# Mutations in a minibinder against a P-II family nitrogen regulator

The binder covered an exposed β-strand on its target, a P-II family nitrogen regulator from Eubacteriales, together with a neighboring helix and a long loop. This surface offered backbone groups for hydrogen bonding, nonpolar side chains for packing and some charge along the helix. All structures and effects described here were predictions from a structural model, plausible but untested by experiment.

Target sequence: MKKIEAFIRPEKLEDIKEIMEELKLNGLSIMQVMGCGNQKGWTEFVRGAEVDYNFLTKIKIELFVTDHQSEAVISAIIKKAYTGEYGDGKIFISDIQDAVRIRTGERGEDAIR

Starting binder, 91 residues: HHKYRRRMTVEIPIDVEEFDYEEFLERLLEELAKALREDMGYNDEQVENFLKQFKEQFSEEWVLLHVAFAKEFGYSGTFIFTKEEEVEEEQ

Backbone model:
Amino acid sequence: MKKIEAFIRPEKLEDIKEIMEELKLNGLSIMQVMGCGNQKGWTEFVRGAEVDYNFLTKIKIELFVTDHQSEAVISAIIKKAYTGEYGDGKIFISDIQDAVRIRTGERGEDAIR
Amino acid sequence: HHKYRRRMTVEIPIDVEEFDYEEFLERLLEELAKALREDMGYNDEQVENFLKQFKEQFSEEWVLLHVAFAKEFGYSGTFIFTKEEEVEEEQ
């Protein structure tokens, strides 16, 4: 089993909805994440005593999939989220040893459906 | 010179069933100001400048899209802001 954490452009969220429906995927959480750090444009005015901030927004979607689904899901997310420009986002993939549905005691892939 | 990092994180749970953008924005700005002062050491002028620029760039449309999606799929909604900066300290 895999956990997929996809950080995508907010305007691509509707396209991801299509993937979730077509592949019958169940998400665990969705977040709007906004940040400001070592951003490209914010340091231009440091010497002028005024700091410019550049705020970047992403949507984080958390998905749990079977090992055999994972490559198809990743490929579909890439296809829908892609623009070719800086800031398209990232996908993080991690192994999940097991899952348990608390209500039923189901384990493994039966628990993430 | 020693360098260290300061970090702030603001997390606002979103009531997707009874979402009110103006109330959300007011709370978000208050929490940002608090975190900037307490975690980043900003003075009032620095906070004011940050919040002005934040408001100019913040998209109500994307928040509403996020809320609608969370509501449609029965997810919890959350807004997270994070900021990190490097500070040099003289020895």
């Amino acid at each position: 089993m895999k956990k997929i954490e996809a950080f995508i452009r907010p305007e691509k969220l509707e396209d991801i909805k299509e993937i979730m429906e077509e592949l019958k995927l169940n998400g665990l959480s969705i977040m709007q994440v906004m940040g400001c750090g070592n951003q490209k444009g914010w340091t231009e005015f440091v010497r002028g005593a005024e700091v410019d901030y550049n705020f970047l927004t992403k949507i984080k979607i958390e998905l749990f999939v079977t090992d055999h689904q994972s490559e198809a899901v990743i490929s579909a997310i890439i296809k829908k989220a892609y623009t070719g420009e800086y800031g398209d986002g990232k996908i993080f993939i991690s192994d999940i040893q097991d899952a348990v549905r608390i209500r039923t005691g189901e384990r493994g892939e039966d628990a993430i459906r | 010179h020693h360098k260290y990092r300061r970090r702030m994180t603001v997390e606002i749970p979103i009531d997707v069933e009874e979402f009110d953008y103006e109330e959300f924005l007011e709370r978000l700005l208050e929490e940002l100001a608090k975190a900037l002062r307490e975690d980043m050491g900003y003075n009032d002028e620095q906070v004011e400048n940050f919040l002005k620029q934040f408001k100019e760039q913040f998209s109500e449309e994307w928040v509403l899209l996020h809320v609608a999606f969370a509501k449609e799929f029965g997810y919890s909604g959350t807004f997270i802001f994070t900021k990190e900066e490097e500070v040099e300290e003289e020895q």

The binder's second strand paired with the target's strand at Gln32, Met34 and Cys36. Its second helix met the target's loop from Val51 to Phe55, while its third lay against target Pro10, Leu13, Lys17 and Ile30. Each mutant was compared with the reference, meaning the best design up to that point.

1. Modeling suggested that, upon p.Trp62Thr/p.Glu72Lys, the binder lost affinity for the target. Its Trp62 had rested against target Pro10 and Thr57, and its Glu72 had formed a salt bridge with target Lys17. The mutant could not be placed reliably. Losing the large ring, setting lysine against lysine, or both could have been responsible.

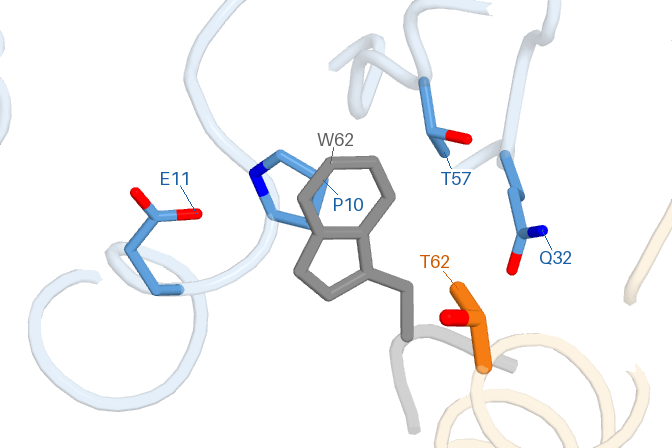
Binder p.Trp62Thr is shown with the old side chain gray, the new one orange, and target Pro10, Glu11, Gln32 and Thr57 blue. Only one of the repeated predictions is pictured each time, with dashes for its possible hydrogen bonds; the description keeps to bonds found in a majority of the models.

2. Once p.Trp62Leu/p.His66Leu was made, the binder was expected to grip more loosely than the reference. Its His66 had touched target Ile30, Met31 and Gln32. No dependable complex emerged, but leucines may have filled the space left by the two rings poorly.

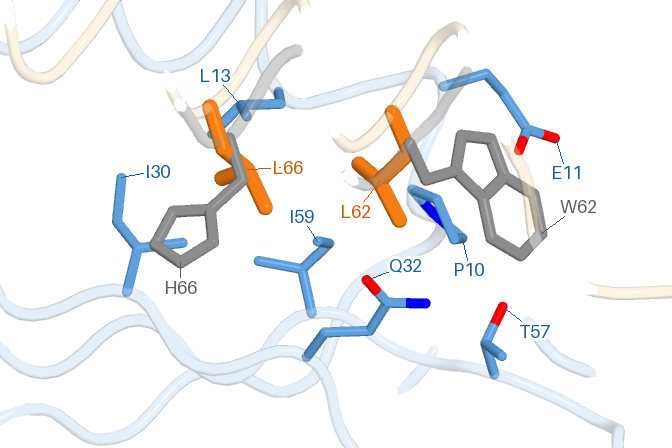
Binder p.Trp62Leu/p.His66Leu is shown with target Pro10, Ile30, Gln32 and Thr57.

3. Carrying p.Phe81Leu, the binder was predicted to bind worse than the reference. Its strand residue Phe81 had lain against target Met34, Gly35 and Phe55. The mutant's position was uncertain, though leucine plausibly lacked the reach to bridge the target's strand and loop.

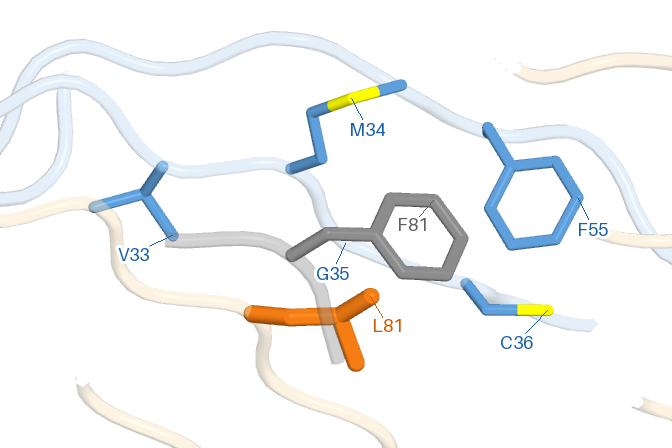
Binder p.Phe81Leu appears beside target Met34, Gly35 and Phe55.

4. The p.Asn49Tyr mutant bound less tightly than the reference in the model. Asn49, in the binder's second helix, had hydrogen-bonded to the backbone of target Val51. No trustworthy arrangement was found, perhaps because a bulky ring could not reproduce the short amide's bond.

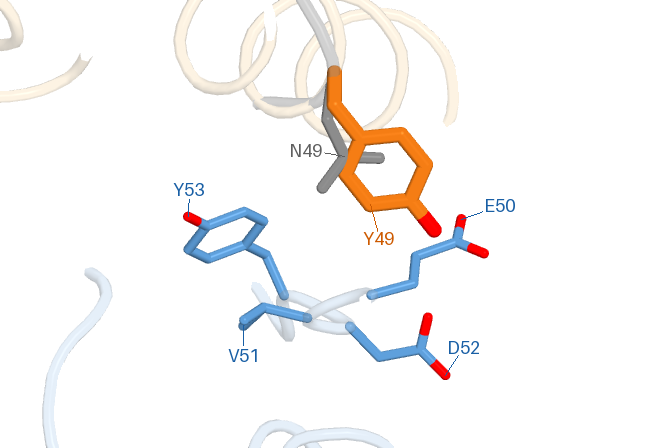
Binder p.Asn49Tyr is overlaid on the reference near target Glu50, Val51, Asp52 and Tyr53.

5. Judged against the reference, the p.Leu65Glu/p.His66Thr mutant's predicted hold was firmer, and it became the new reference. Binder position 65 gave up packing against target Glu14 and only grazed Leu13, while binder Thr66 kept just the contact with target Ile30. Nearby, binder Phe73, Tyr75 and Ser76 gained contacts with target Glu21, Ser29 and Leu28, respectively. The smaller threonine may have let this region settle closer, although neither mutation was tested alone.

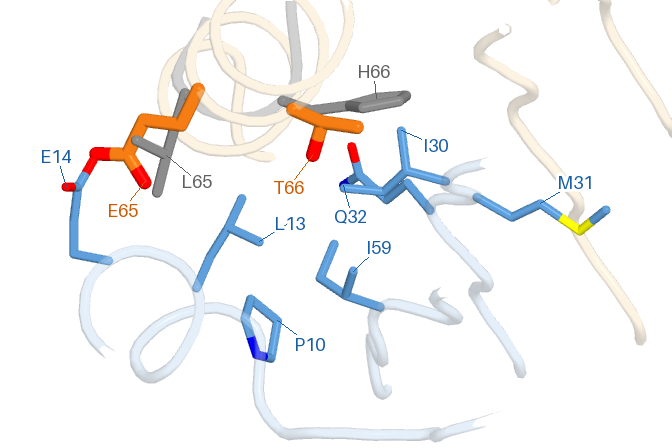
Binder p.Leu65Glu/p.His66Thr is shown with target Leu13, Glu14, Ile30 and Gln32.

6. Modeling suggested that p.Tyr75Leu raised affinity, and the mutation was kept. This binder loop position still covered target Gly27 through Ile30, but lost its contact with Met20 and its hydrogen bond to Gly27. Binder Ser76 also lost a bond to target Leu28. These losses did not explain the gain.

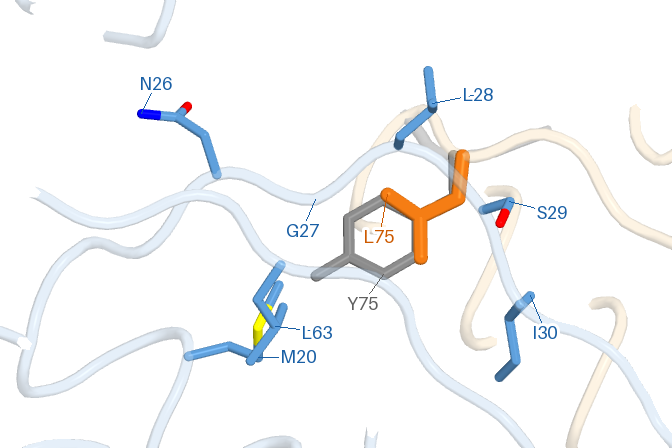
Binder p.Tyr75Leu appears beside target Met20 and Gly27 through Ile30.

7. With p.Ile80Leu in place, the binder was expected to grip far more tightly, and this mutant became the reference. Both isomers packed against target Met31 and made backbone bonds with Gln32 and Met34. Binder Trp62 and Ser76 gained hydrogen bonds to target Gln32 and Leu28, respectively, and binder Thr78 reached target Met31, although binder Thr82 lost its bond to target Cys36. Moving the side chain's branch away from the backbone may have improved how the whole strand sat.

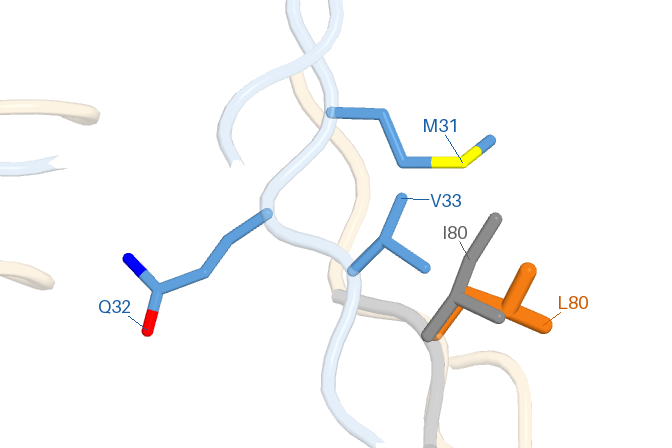
Binder p.Ile80Leu is shown with target Met31, Gln32 and Val33.

8. Carrying p.Thr66Ala, the binder was predicted to bind far worse than the reference. By then its Thr66 both touched target Ile30 and hydrogen-bonded to Gln32. The model found no reliable placement for the mutant. Alanine, smaller and without a hydroxyl, probably served neither role well.

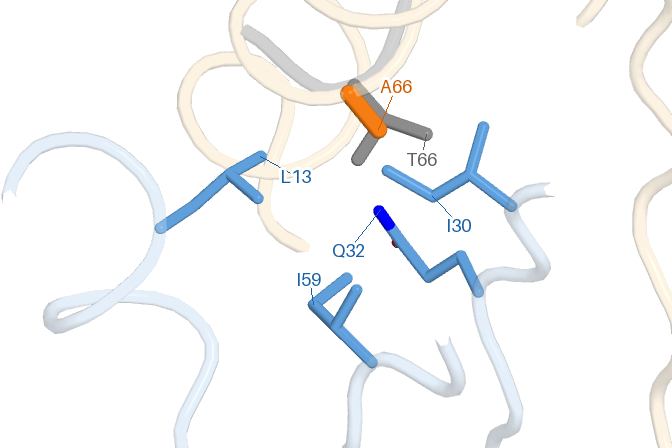
Binder p.Thr66Ala is overlaid on the reference near target Leu13, Ile30 and Gln32.

9. The p.Gln57Phe/p.Glu85Tyr mutant was computed to bind less tightly than the reference. Binder Gln57 had hydrogen-bonded to the backbone of target Tyr53 and Phe55, whereas phenylalanine offered only packing, against target Met34 and Phe55. Binder Trp62 and Thr66 also lost their bonds to target Gln32. Binder position 85 made no lasting contact in either form, so the missing amide seemed the likelier cause, though it was not isolated.

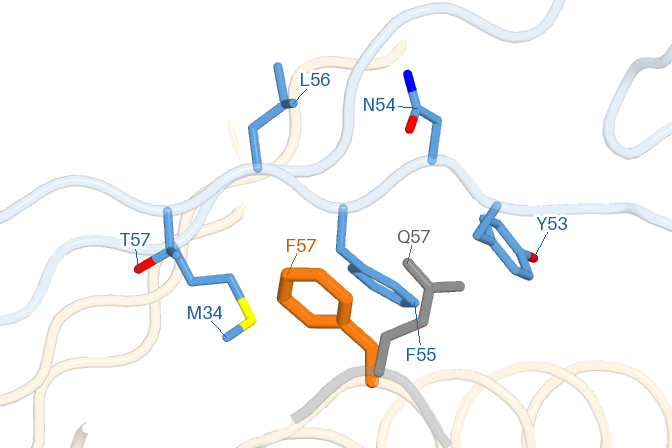
Binder p.Gln57Phe appears beside target Met34, Tyr53 and Phe55.

10. Against the reference, the p.Thr82Gln mutant's modeled hold was looser. This binder strand position kept its backbone bond with target Met34 and regained one with Cys36, so the contacts left the decline unexplained. Threonine's general preference for β-strands may have mattered.

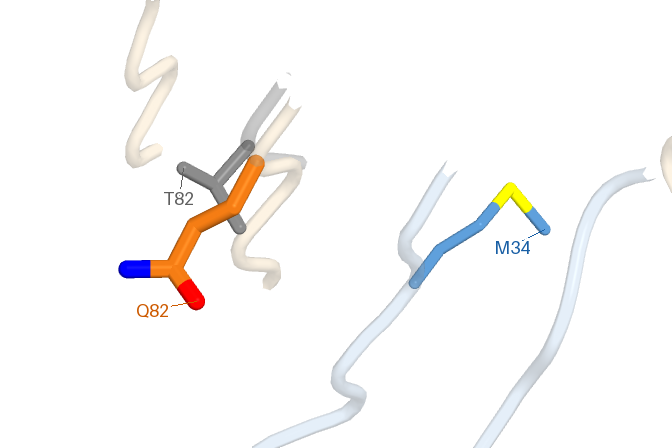
Binder p.Thr82Gln is shown with target Met34.

11. Modeling suggested that, upon p.Gln57Val/p.Leu75Phe, the binder lost affinity. Its Val57 still touched target Phe55 but no longer hydrogen-bonded to the loop's backbone. Its Phe75 reached target Met20, Ile61 and Leu63 while leaving Leu28. Either the lost bonds or the return of a ring to position 75 could have been costly.

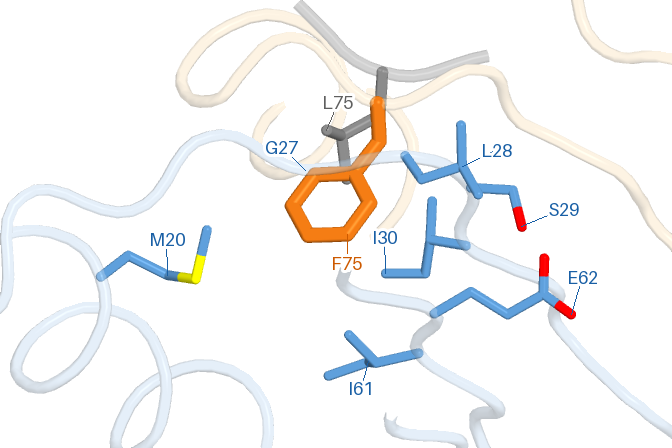
Binder p.Leu75Phe appears beside target Met20, Gly27 through Ile30, and Ile61.

12. Once p.Gln57Glu/p.Glu86Gln was made, the binder was expected to grip far more loosely than the reference. Its Glu86 had only brushed target Gly41, while its Gln57 had anchored the target's loop. The new contacts could not be established. Glutamate has glutamine's shape but cannot ordinarily donate a side-chain hydrogen bond, which may have contributed.

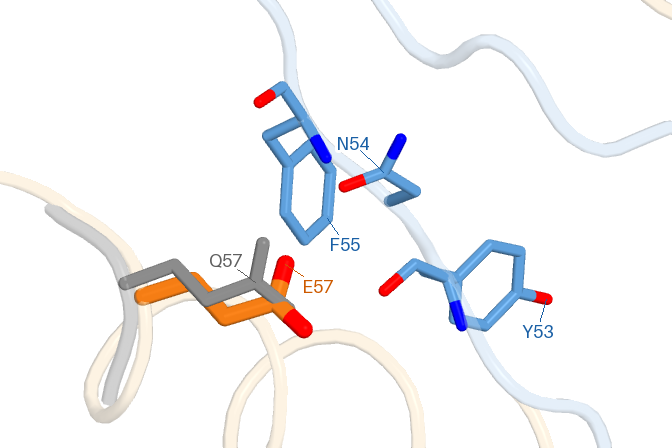
Binder p.Gln57Glu is overlaid on the reference near target Tyr53, Asn54 and Phe55.

13. Carrying p.Thr78His/p.Glu88Leu, the binder was predicted to bind much like the reference, which stayed unchanged. Its His78 preserved the backbone bonds with target Ile30 and Gln32 and the packing against Met31. Binder position 88 had no stable partner before or after. Pairing through the backbone probably made the side chain at 78 less critical.

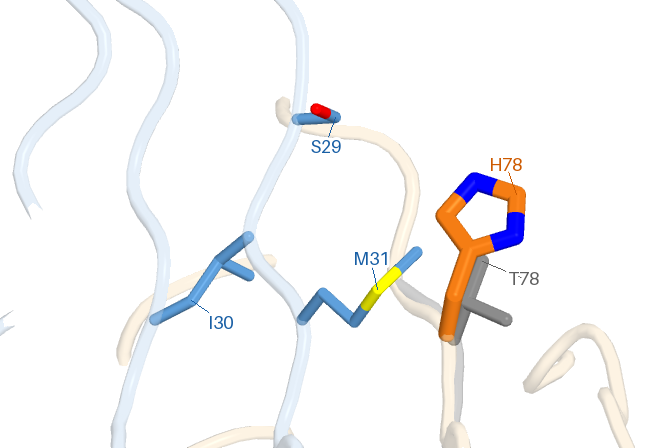
Binder p.Thr78His is shown with target Ser29, Ile30 and Met31.

14. The p.Ser76Leu/p.Gly77Phe mutant bound more tightly in the model and replaced the reference. Binder Leu76 kept the backbone pairing with target Leu28 and Ile30, trading serine's extra hydrogen bond for packing against target Ser29. Where glycine had scarcely reached target Ile30, binder Phe77 lay across Ile30, Met31 and Gln32. Together, the mutations probably buried more nonpolar surface along the paired strands.

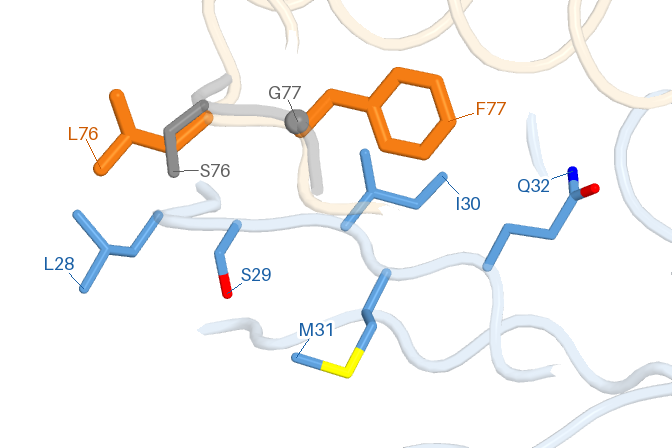
Binder p.Ser76Leu/p.Gly77Phe appears beside target Leu28 through Gln32.

15. Judged against the reference, the p.Leu80Met mutant's predicted hold was neither firmer nor looser, so leucine stayed. Methionine retained the backbone bonds and the contact with target Met31, but lost that with Val33. Like leucine, it lacks isoleucine's branch next to the backbone, which may be why both suited this position.

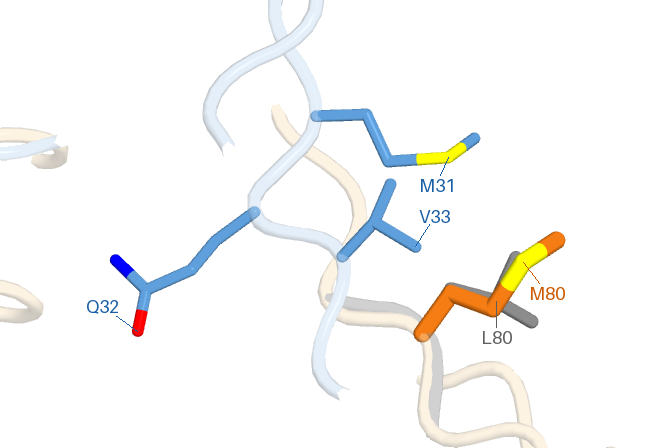
Binder p.Leu80Met is shown with target Met31, Gln32 and Val33.

16. Modeling suggested that p.Asn49His/p.Phe73Ser caused a large loss of affinity. Binder His49 kept the hydrogen bond to target Val51 but not the one asparagine had acquired to Ala49. Binder Phe73 had covered Lys17, Met20 and Glu21 on the target's helix, where serine made no persistent contact. Uncovering that patch was a plausible cause, though the mutations were not separated.

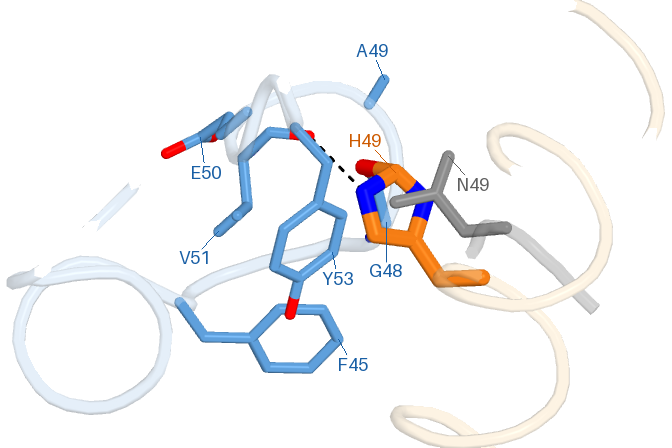
Binder p.Asn49His appears beside target Ala49, Glu50 and Val51.

17. With p.Phe58Leu/p.Ala70Ile made, the binder was expected to grip far more loosely than the reference. Its Leu58 only skimmed target Met34, where phenylalanine had packed, and its Ile70 pressed against target Ile30, which alanine had hardly reached. Binder Trp62 gained contacts but lost its backbone hydrogen bond to target Gln32. A gap at one site, crowding at the other, or both may have shifted the third helix.

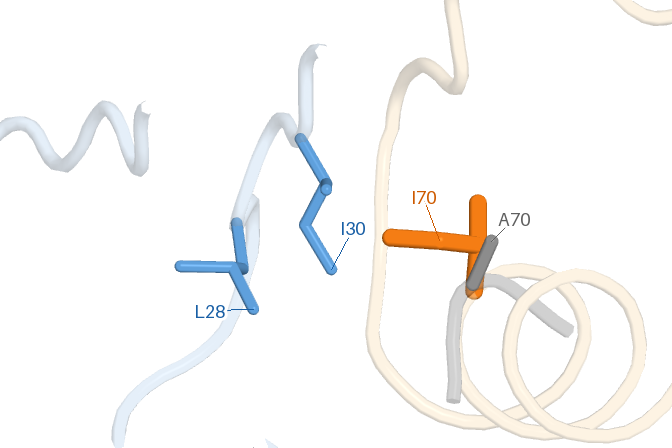
Binder p.Ala70Ile is shown with target Leu28 and Ile30.

The best design of the series was mutant 14, which carried p.Leu65Glu/p.His66Thr/p.Tyr75Leu/p.Ser76Leu/p.Gly77Phe/p.Ile80Leu. Its complex was modeled with confidence, and it was predicted to bind far better than the starting binder.

Final sequence: HHKYRRRMTVEIPIDVEEFDYEEFLERLLEELAKALREDMGYNDEQVENFLKQFKEQFSEEWVLETVAFAKEFGLLFTFLFTKEEEVEEEQ

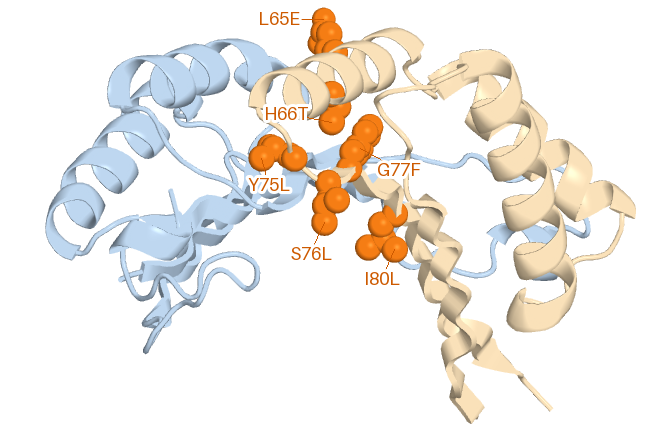
The whole final complex is shown with the target pale blue, the binder pale orange and side chains that differ from the start as orange spheres.

Overall, the predictions favored a binder strand, positions 76 to 82, paired with target Leu28 through Cys36 and backed by nonpolar side chains. They preferred Leu76 and Phe77 together, leucine or methionine at 80, phenylalanine at 81 and threonine at 82, with leucine just ahead of the strand at 75. In the binder's third helix, the best model used a small hydrogen-bonding threonine at 66, aromatic rings at 62, 69 and 73, and glutamate at 72 opposite target Lys17. Amide side chains at binder positions 49, 53 and 57 held the backbone of the target's loop.

The predictions disfavored tyrosine at binder position 49, alanine at 66, leucine at 81 and glutamine at 82. On the weaker evidence of paired mutations, they also argued against replacing the binder's Gln57, removing its rings at 58, 62 or 73, enlarging its Ala70 or reversing the charge at 72.